Minibinder design against a WXG100 protein from Rhodococcus triatomae

The binder covers a long, mostly helical surface on the WXG100 family type VII secretion target from Rhodococcus triatomae. Aromatic and aliphatic side chains lie among small glycines and alanines there, along with several acidic residues. The binder, 77 residues long, lays its first and third helices against this surface. All structures and outcomes here come from computation, not from experiment.

Target sequence: MRDNGGCEVGELNVSVDELIDASVSVENIANDIDGGVRAFAAEVDCLLSEWSGLSANQFEGSWVEWQDGASRVVEALRMSSGLLADGARSYASQDTATRENLGGIQGQL

Starting binder sequence: MSALKSLKKLVKTQLKLMFLLLKLLKRYDPDVDVDELEEELKEKEEKAKSISELAEFIVELEEMMREILRIIKRKAQ

In silico complex, binder last:
């Protein structure tokens, strides 16, 4: 039995577990931003119902712009999370095939 | 647009909202040092480089903005 994989990618040195951890972390970030925006939107609606004038109009305009940007960021982060998860599955599949034949692991056991 | 670039842009837009709220807060609480708070927030923006750091700053800013709105609401009554 060869006790070192021999096929380990030293320069990349990225594990499936690290990719999964990154995917989960990015998804959690996206969810935190999404939830905060929704909670903040309720507070902003209340503010704008009682606030008027040039400053309120300026705030509302910036608020709409920010909400759009936040939505785009959440979408991009969720896409990145999915790509990291896909990468983890692909790396795990490739690593397994590299080490051993899929049908036989130990020909001399 | 990369997620990092998008997050940096979002933070800049969020700071615009924060600064508008601080000006509004000043009307209800004149003792607030708005200039010092704005300078401190700009320093935090400059220091946040990674996706995680930018996201943490966004969440921190959201929490601060909500607290400011609660203060304004209380003082406006």
């Amino acid at each position: 039995m060869r006790d070192n994989g021999g096929c380990e990618v030293g320069e990349l040195n990225v594990s499936v577990d690290e990719l999964i951890d990154a995917s989960v972390s990015v998804e959690n970030i996206a969810n935190d931003i999404d939830g905060g925006v929704r909670a903040f939107a309720a507070e902003v609606d209340c503010l704008l119902s009682e606030w008027s004038g040039l400053s309120a109009n300026q705030f509302e305009g910036s608020w709409v712009e920010w909400q759009d940007g936040a939505s785009r960021v959440v979408e991009a982060l969720r896409m990145s999370s999915g790509l990291l998860a896909d990468g983890a599955r692909s790396y795990a599949s490739q690593d397994t095939a590299t080490r051993e034949n899929l049908g036989g692991i130990q020909g001399q056991l | 647009m990369s997620a990092l670039k998008s997050l940096k842009k979002l933070v800049k837009t969020q700071l615009k909202l924060m600064f508008l709220l601080l000006k509004l807060l000043k009307r209800y609480d004149p003792d607030v040092d708005v200039d010092e708070l704005e300078e401190e927030l700009k320093e935090k923006e400059e220091k946040a480089k990674s996706i995680s750091e930018l996201a943490e700053f966004i969440v921190e800013l959201e929490e601060m903005m909500r607290e400011i709105l609660r203060i304004i609401k209380r003082k406006a009554q």

Each mutant is compared with the parent sequence, the best design up to that point. Residues belong to the binder unless marked as the target's.

The first mutant is S6E/V59L. S6 in helix 1 only grazes target V73, and V59 in helix 3 only grazes target D32. The pair is predicted to improve binding and becomes the parent sequence. E6 forms a salt bridge with target R72 and rests against target V73, while L59 reaches target D32 and I33. Both longer side chains probably close gaps, though their contributions cannot be separated.

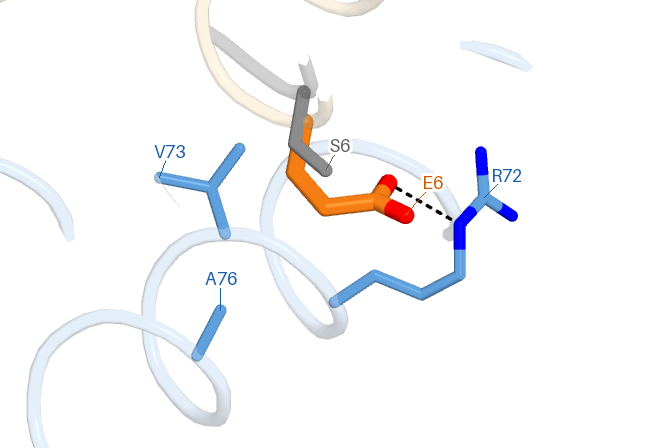
S6E beside target R72, V73 and A76, with the old side chain gray, the new one orange and target residues blue. The close-ups each come from a single predicted structure, whose polar contacts are dashed; the description keeps to bonds found in a majority of the models.

E6I/L20F/R27Q replaces that salt-bridging glutamate, a leucine touching target F59, and an arginine with no steady partner. The mutant is predicted to bind much more weakly. I6 keeps only target V73, while F20 spreads over target S55, Q58 and F59. The lost charge pair or the bulkier ring may be responsible.

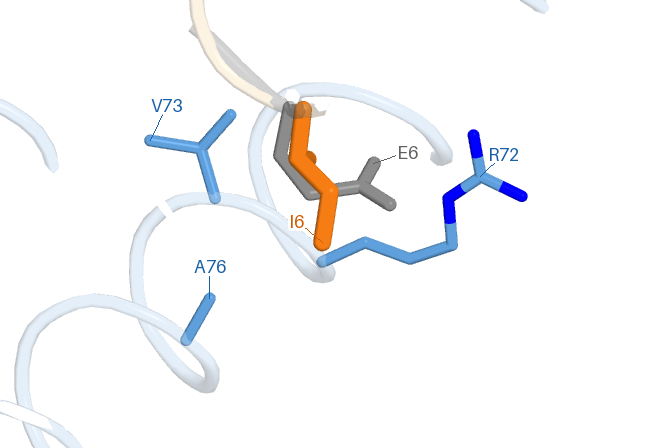
E6I with target R72, V73 and A76.

R66K/L69V/K73R/A76M alters the end of helix 3. R66 and L69 both touch target F40 and E43, L69 also meets target L47, K73 brushes target C46, and A76 has no lasting contact. The calculation favors this mutant, and all four edits carry forward. K66 and V69 keep the old partners. R73 lies along target C46 and L47 and pairs with target E50, while M76 covers target L47, E50 and W51. Extending the interface is the likely benefit.

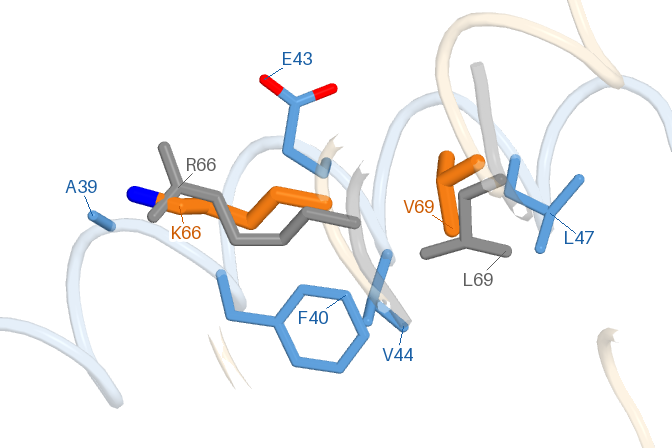
L69V and R66K near target F40, E43 and L47.

In M1P/L10F/T13I/M65K, the outgoing M1 touches target E75 and A76, L10 sits among target W66, G69, A70 and V73, T13 meets target E65 and W66, and M65 meets target F40. The result is a far poorer predicted binder. P1 loses its contacts, but the other three keep their partners, so the contacts do little to explain so large a drop.

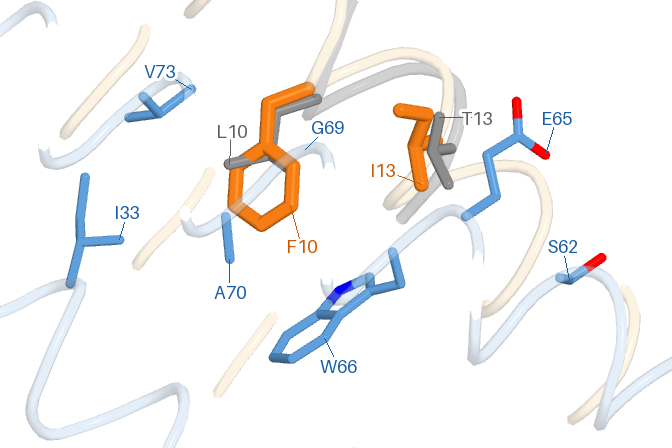
L10F and T13I with target E65, W66, G69 and V73.

L4F/L17I/I72A/M76F changes two well-engaged residues: L17, nestled among target F59, S62, W63 and W66, and M76, on target L47, E50 and W51. L4 has no steady contact, and I72 skims target L47. These edits are predicted to impair binding severely. All four positions keep the same neighbors, leaving the cause unclear, although beta-branched isoleucine may fit the aromatic cluster less well than leucine.

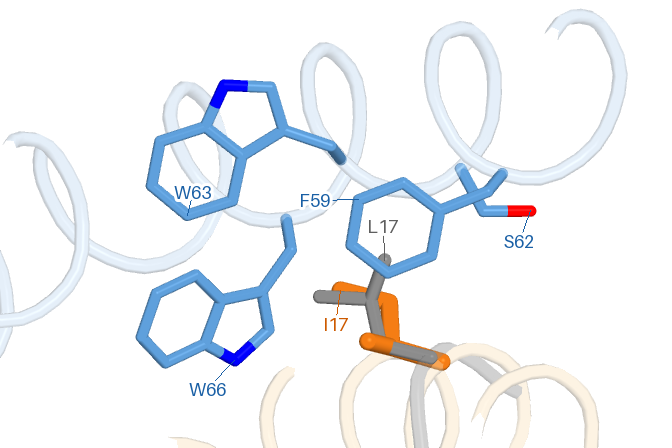
L17I among target F59, S62, W63 and W66.

S2G/A3G/E62F replaces S2, which is free of the target, A3, on target A76, and E62, on target G36. Predicted binding is about the same, and the parent sequence stays. F62 reaches target G36, V37, F40 and W66, while the binder's N-terminus loses contacts. A gain from the ring could be offset by glycines loosening the start of helix 1.

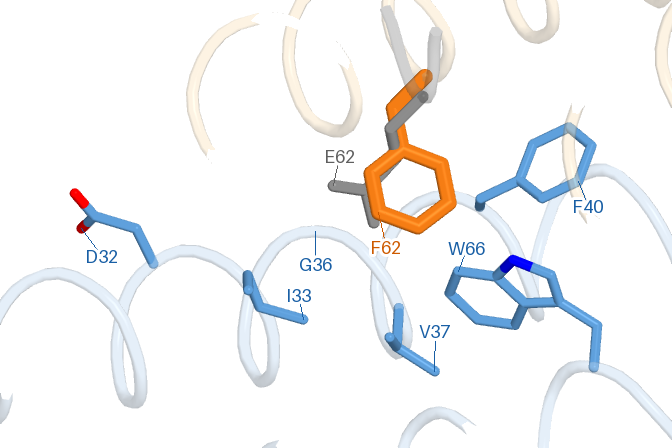
E62F facing target G36, V37, F40 and W66.

A3S/A55V/L59F enlarges three side chains: A3 on target A76, A55 on target I29, and L59 on target D32 and I33. The calculation disfavors it. S3 makes only glancing contacts, while V55 and F59 find no new partners, so the added bulk may simply crowd helix 3.

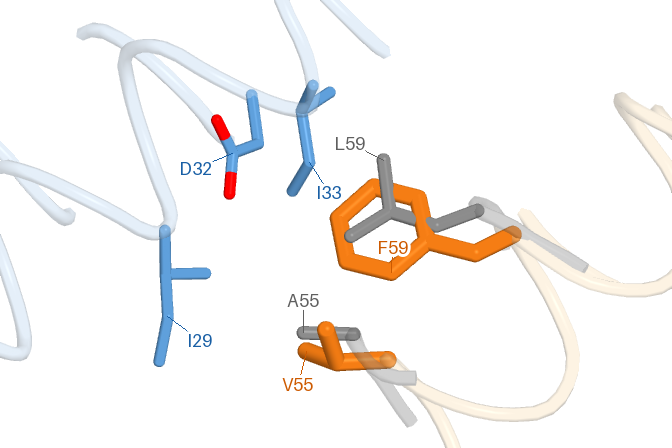
L59F and A55V against target I29, D32 and I33.

Next is L4K/L7I/T13R/M65W. L4 has no steady partner, L7 touches target V73, T13 touches target E65 and W66, and M65 touches target F40. Predicted binding is much weaker. R13 hydrogen-bonds to the backbone of target E65, W65 adds target V44 and F59, and K4 meets target Q108, but E6 loses its salt bridge. The large side chains may shift the helices despite making more contacts.

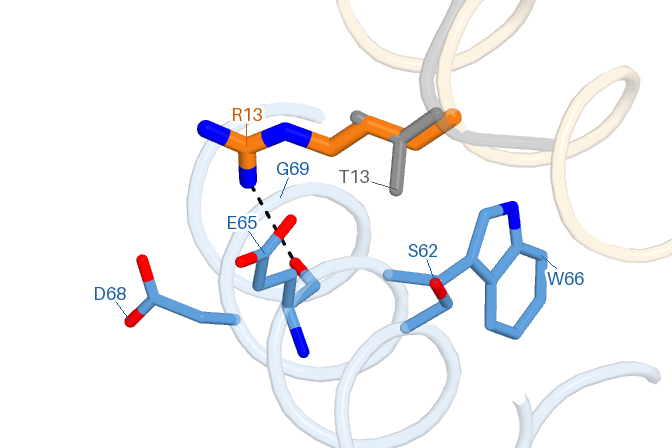
T13R near target E65, W66 and D68.

L15I/S50T edits a helix 1 residue and a loop residue, neither in steady contact with the target. The calculation sees little difference, and neither edit is kept. T50 touches target L109 and hydrogen-bonds to its backbone, apparently to little effect.

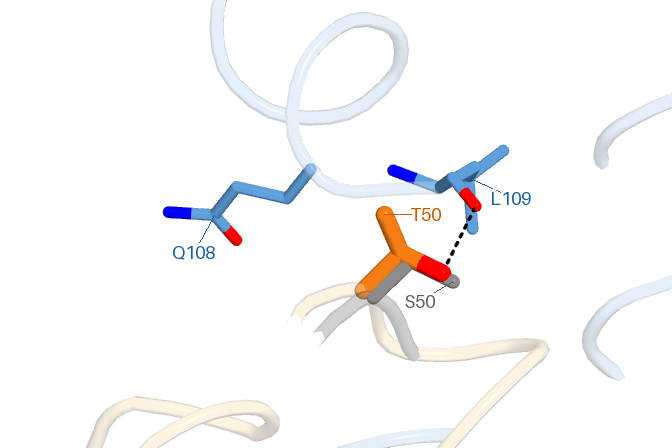
S50T beside target Q108 and L109.

I51V/S52G/R73Y/M76K spans helix 3. I51 and S52 graze target L77 and I29 respectively, while R73 and M76 together cover target C46, L47, E50 and W51. This mutant is strongly disfavored by the calculation. Y73 retains only target C46, and K76 takes over the salt bridge to target E50 but leaves target L47 and W51. The charge pair probably cannot replace that nonpolar contact, and G52 may also weaken the helix.

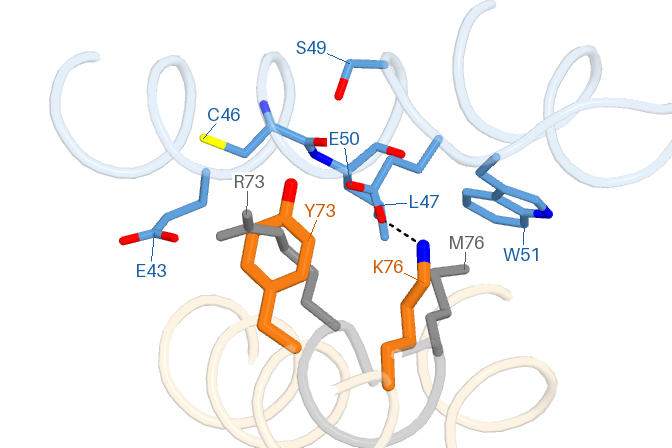
R73Y and M76K with target C46, L47, E50 and W51.

In S52A/A55K/V69Q/R70S, the original S52 and A55 lie by target I29, V69 touches target F40, E43 and L47, and R70 forms a salt bridge with target E43. The mutant is a far poorer predicted binder. It cannot be placed reliably on the target, so its contacts are unknown. Putting polar side chains against nonpolar surface at 55 and 69 is a plausible cause.

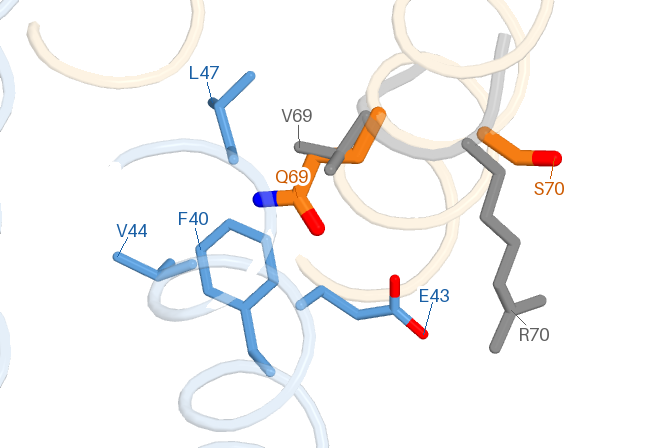
V69Q and R70S, overlaid on the parent sequence's pose, near target F40, E43 and L47.

A55S/M65E/K66R/R70Y replaces A55 on target I29, M65 on target F40, K66 on target F40 and E43, and the salt-bridging R70. Predicted binding hardly changes, so the parent sequence stands. S55 and E65 keep the old partners, R66 adds target A39, and Y70 loses steady contact. The salt bridge from position 70 therefore seems dispensable.

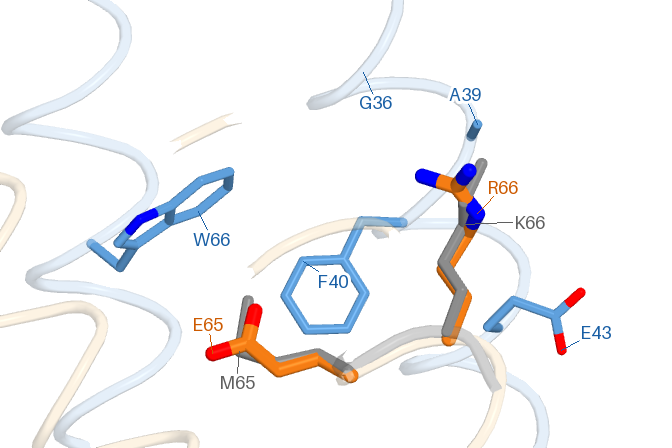
K66R and M65E beside target A39, F40 and E43.

E6T/L10F/L20S/L59V alters E6, paired with target R72, and three leucines: L10 by target W66 and V73, L20 on target Q58 and F59, and L59 on target D32 and I33. It is predicted to bind more weakly. F10 keeps the same neighbors, but T6 cannot form the salt bridge, and S20 and V59 scarcely reach the target. The shortened side chains are the likelier cause.

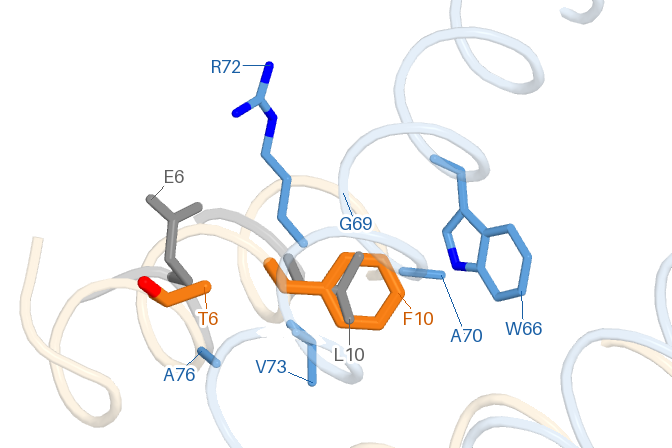
L10F and E6T with target W66, R72, V73 and A76.

M1P/Q14N/L20A changes M1 on target E75 and A76, Q14 on target W66, and L20 on target Q58 and F59. The calculation rates it level with the parent sequence, which is retained. N14 gains a hydrogen bond to target W66, perhaps balancing the contact that P1 and A20 largely give up.

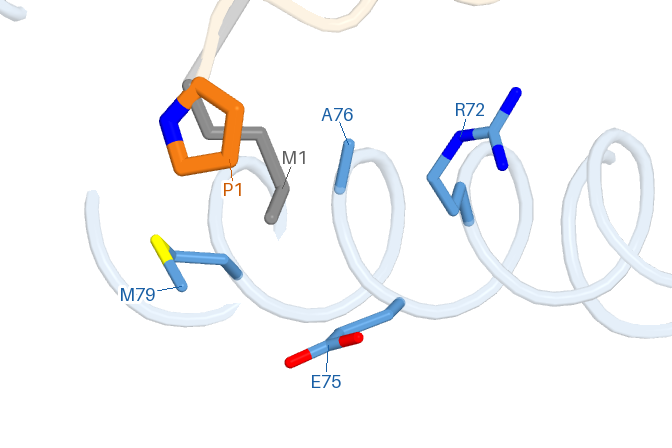
M1P near target E75, A76 and M79.

In A3K/R27K/S50A, the old A3 rests on target A76, R27 brushes target W51, and S50 has no steady partner. The edits are predicted to impair binding greatly, and no dependable bound arrangement emerges. Lysine may suit the nonpolar spot at position 3 poorly, but there are no contacts to confirm this.

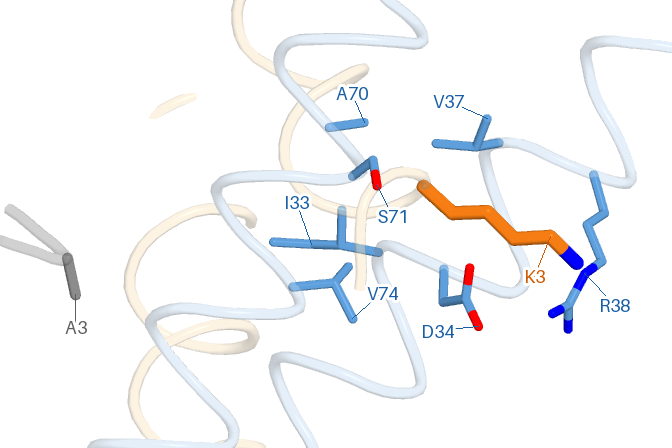
A3K, overlaid on the parent sequence's pose, with target I33, V37, A70 and V74.

L10F/I51W/L59A replaces L10 by target W66 and V73, I51 at the edge of target L77, and L59 on target D32 and I33. It is predicted to bind far more weakly. F10 keeps its partners, W51 reaches target V26 and S80, and A59 loses contact. The gap at 59 or the bulk at 51 could account for the loss.

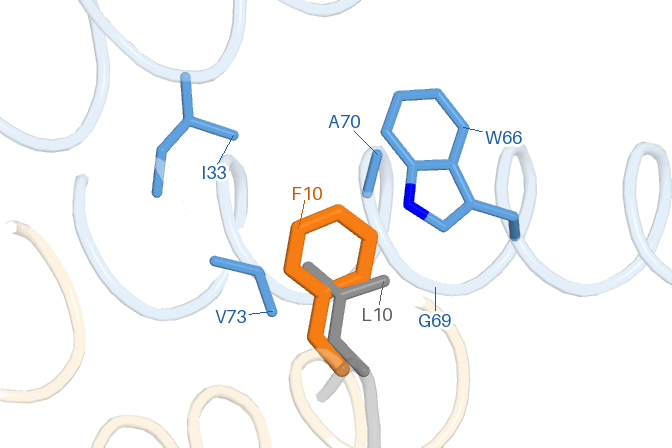
L10F among target W66, G69, A70 and V73.

L10F/Q14N/E62F changes two residues that touch target W66, L10 and Q14, along with E62, which touches only target G36. This mutant is predicted to bind more tightly and becomes the parent sequence. F10 keeps the leucine's partners, N14 hydrogen-bonds to target W66, and F62 covers target I33, G36, V37 and W66. Glycines G36 and G69 on the target probably leave room for the rings, letting both helices close around the tryptophan. Each edit also appears in earlier mutants with no predicted gain, so none can take sole credit.

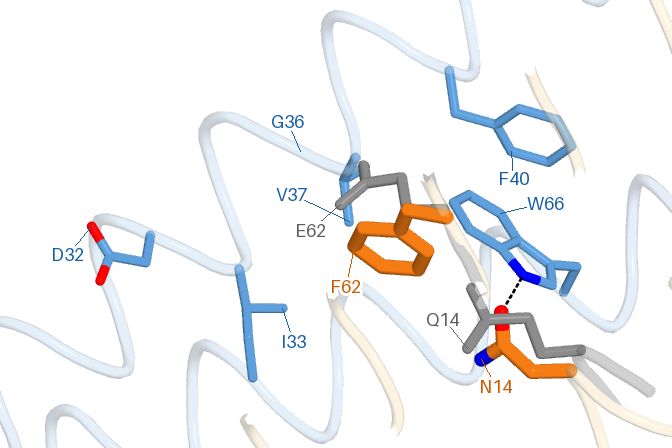
E62F and Q14N with target I33, G36, V37 and W66.

N14H/L59M swaps the asparagine bonded to target W66 and the leucine on target D32 and I33. Predicted binding is essentially unchanged, and the edits are dropped. H14 preserves the hydrogen bond and M59 the same contacts, suggesting that similar chemistry serves equally well at both positions.

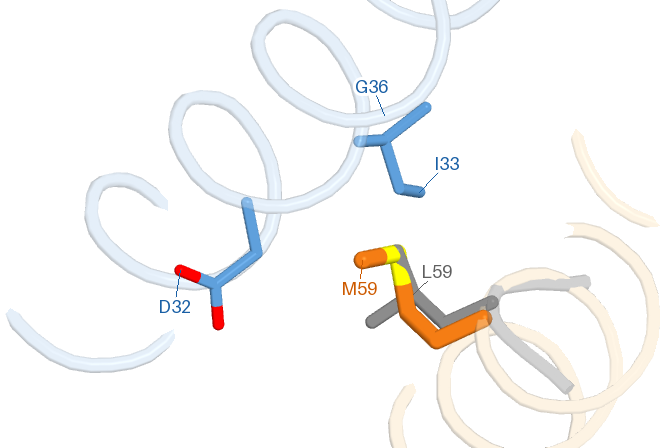
L59M beside target D32, I33 and G36.

In A3L/L4K/S50T, the outgoing A3 touches target A76 and L77, L4 now touches target Q108, and S50 now hydrogen-bonds to the backbone of target L109. The calculation has no clear preference, and the parent sequence stays. L3 keeps both partners, while K4 and T50 lose theirs, which suggests that their contacts with the target's C-terminus matter little.

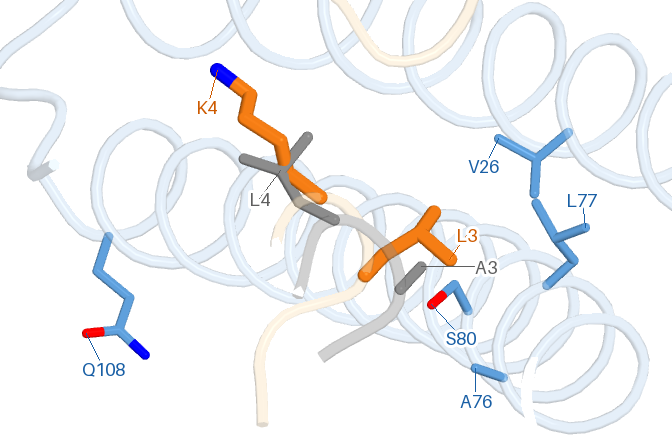
A3L and L4K near target A76, L77 and Q108.

The best design overall carries S6E/L10F/Q14N/V59L/E62F/R66K/L69V/K73R/A76M and is predicted to bind far more tightly than the starting binder, with a confidently modelled interface.

Final binder sequence: MSALKELKKFVKTNLKLMFLLLKLLKRYDPDVDVDELEEELKEKEEKAKSISELAEFILELFEMMKEIVRIIRRKMQ

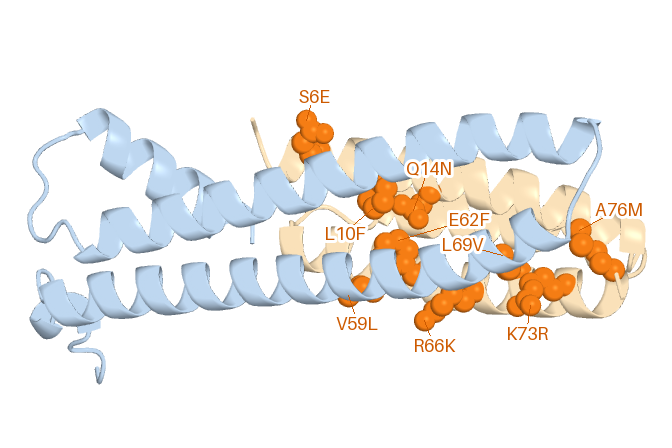
The final complex, with the target pale blue, the binder pale orange and side chains that differ from the start as orange spheres.

The predictions favor a binder that surrounds target W66, with aromatic rings at 10 and 62 and a hydrogen-bonding asparagine or histidine at 14, while leucine at 17 fills the neighboring aromatic cluster. Along helix 3 they favor leucine or methionine at 59 to reach target I33, a nonpolar residue at 69, arginine at 73 for target E43 and E50, and methionine at 76 over target L47 and W51. Glutamate is the preferred residue tried at 6, although its salt bridge to target R72 is absent from the final model.

Disfavored mutants include those with short side chains or phenylalanine at 59, lysine at 3, 55 or 76, glutamine at 69, isoleucine at 17, or larger residues at 13. Because the edits come in groups, these are patterns to avoid rather than isolated effects. Extra contacts alone do not ensure a predicted gain: the favored mutants reach new surface while leaving most of the existing fit intact.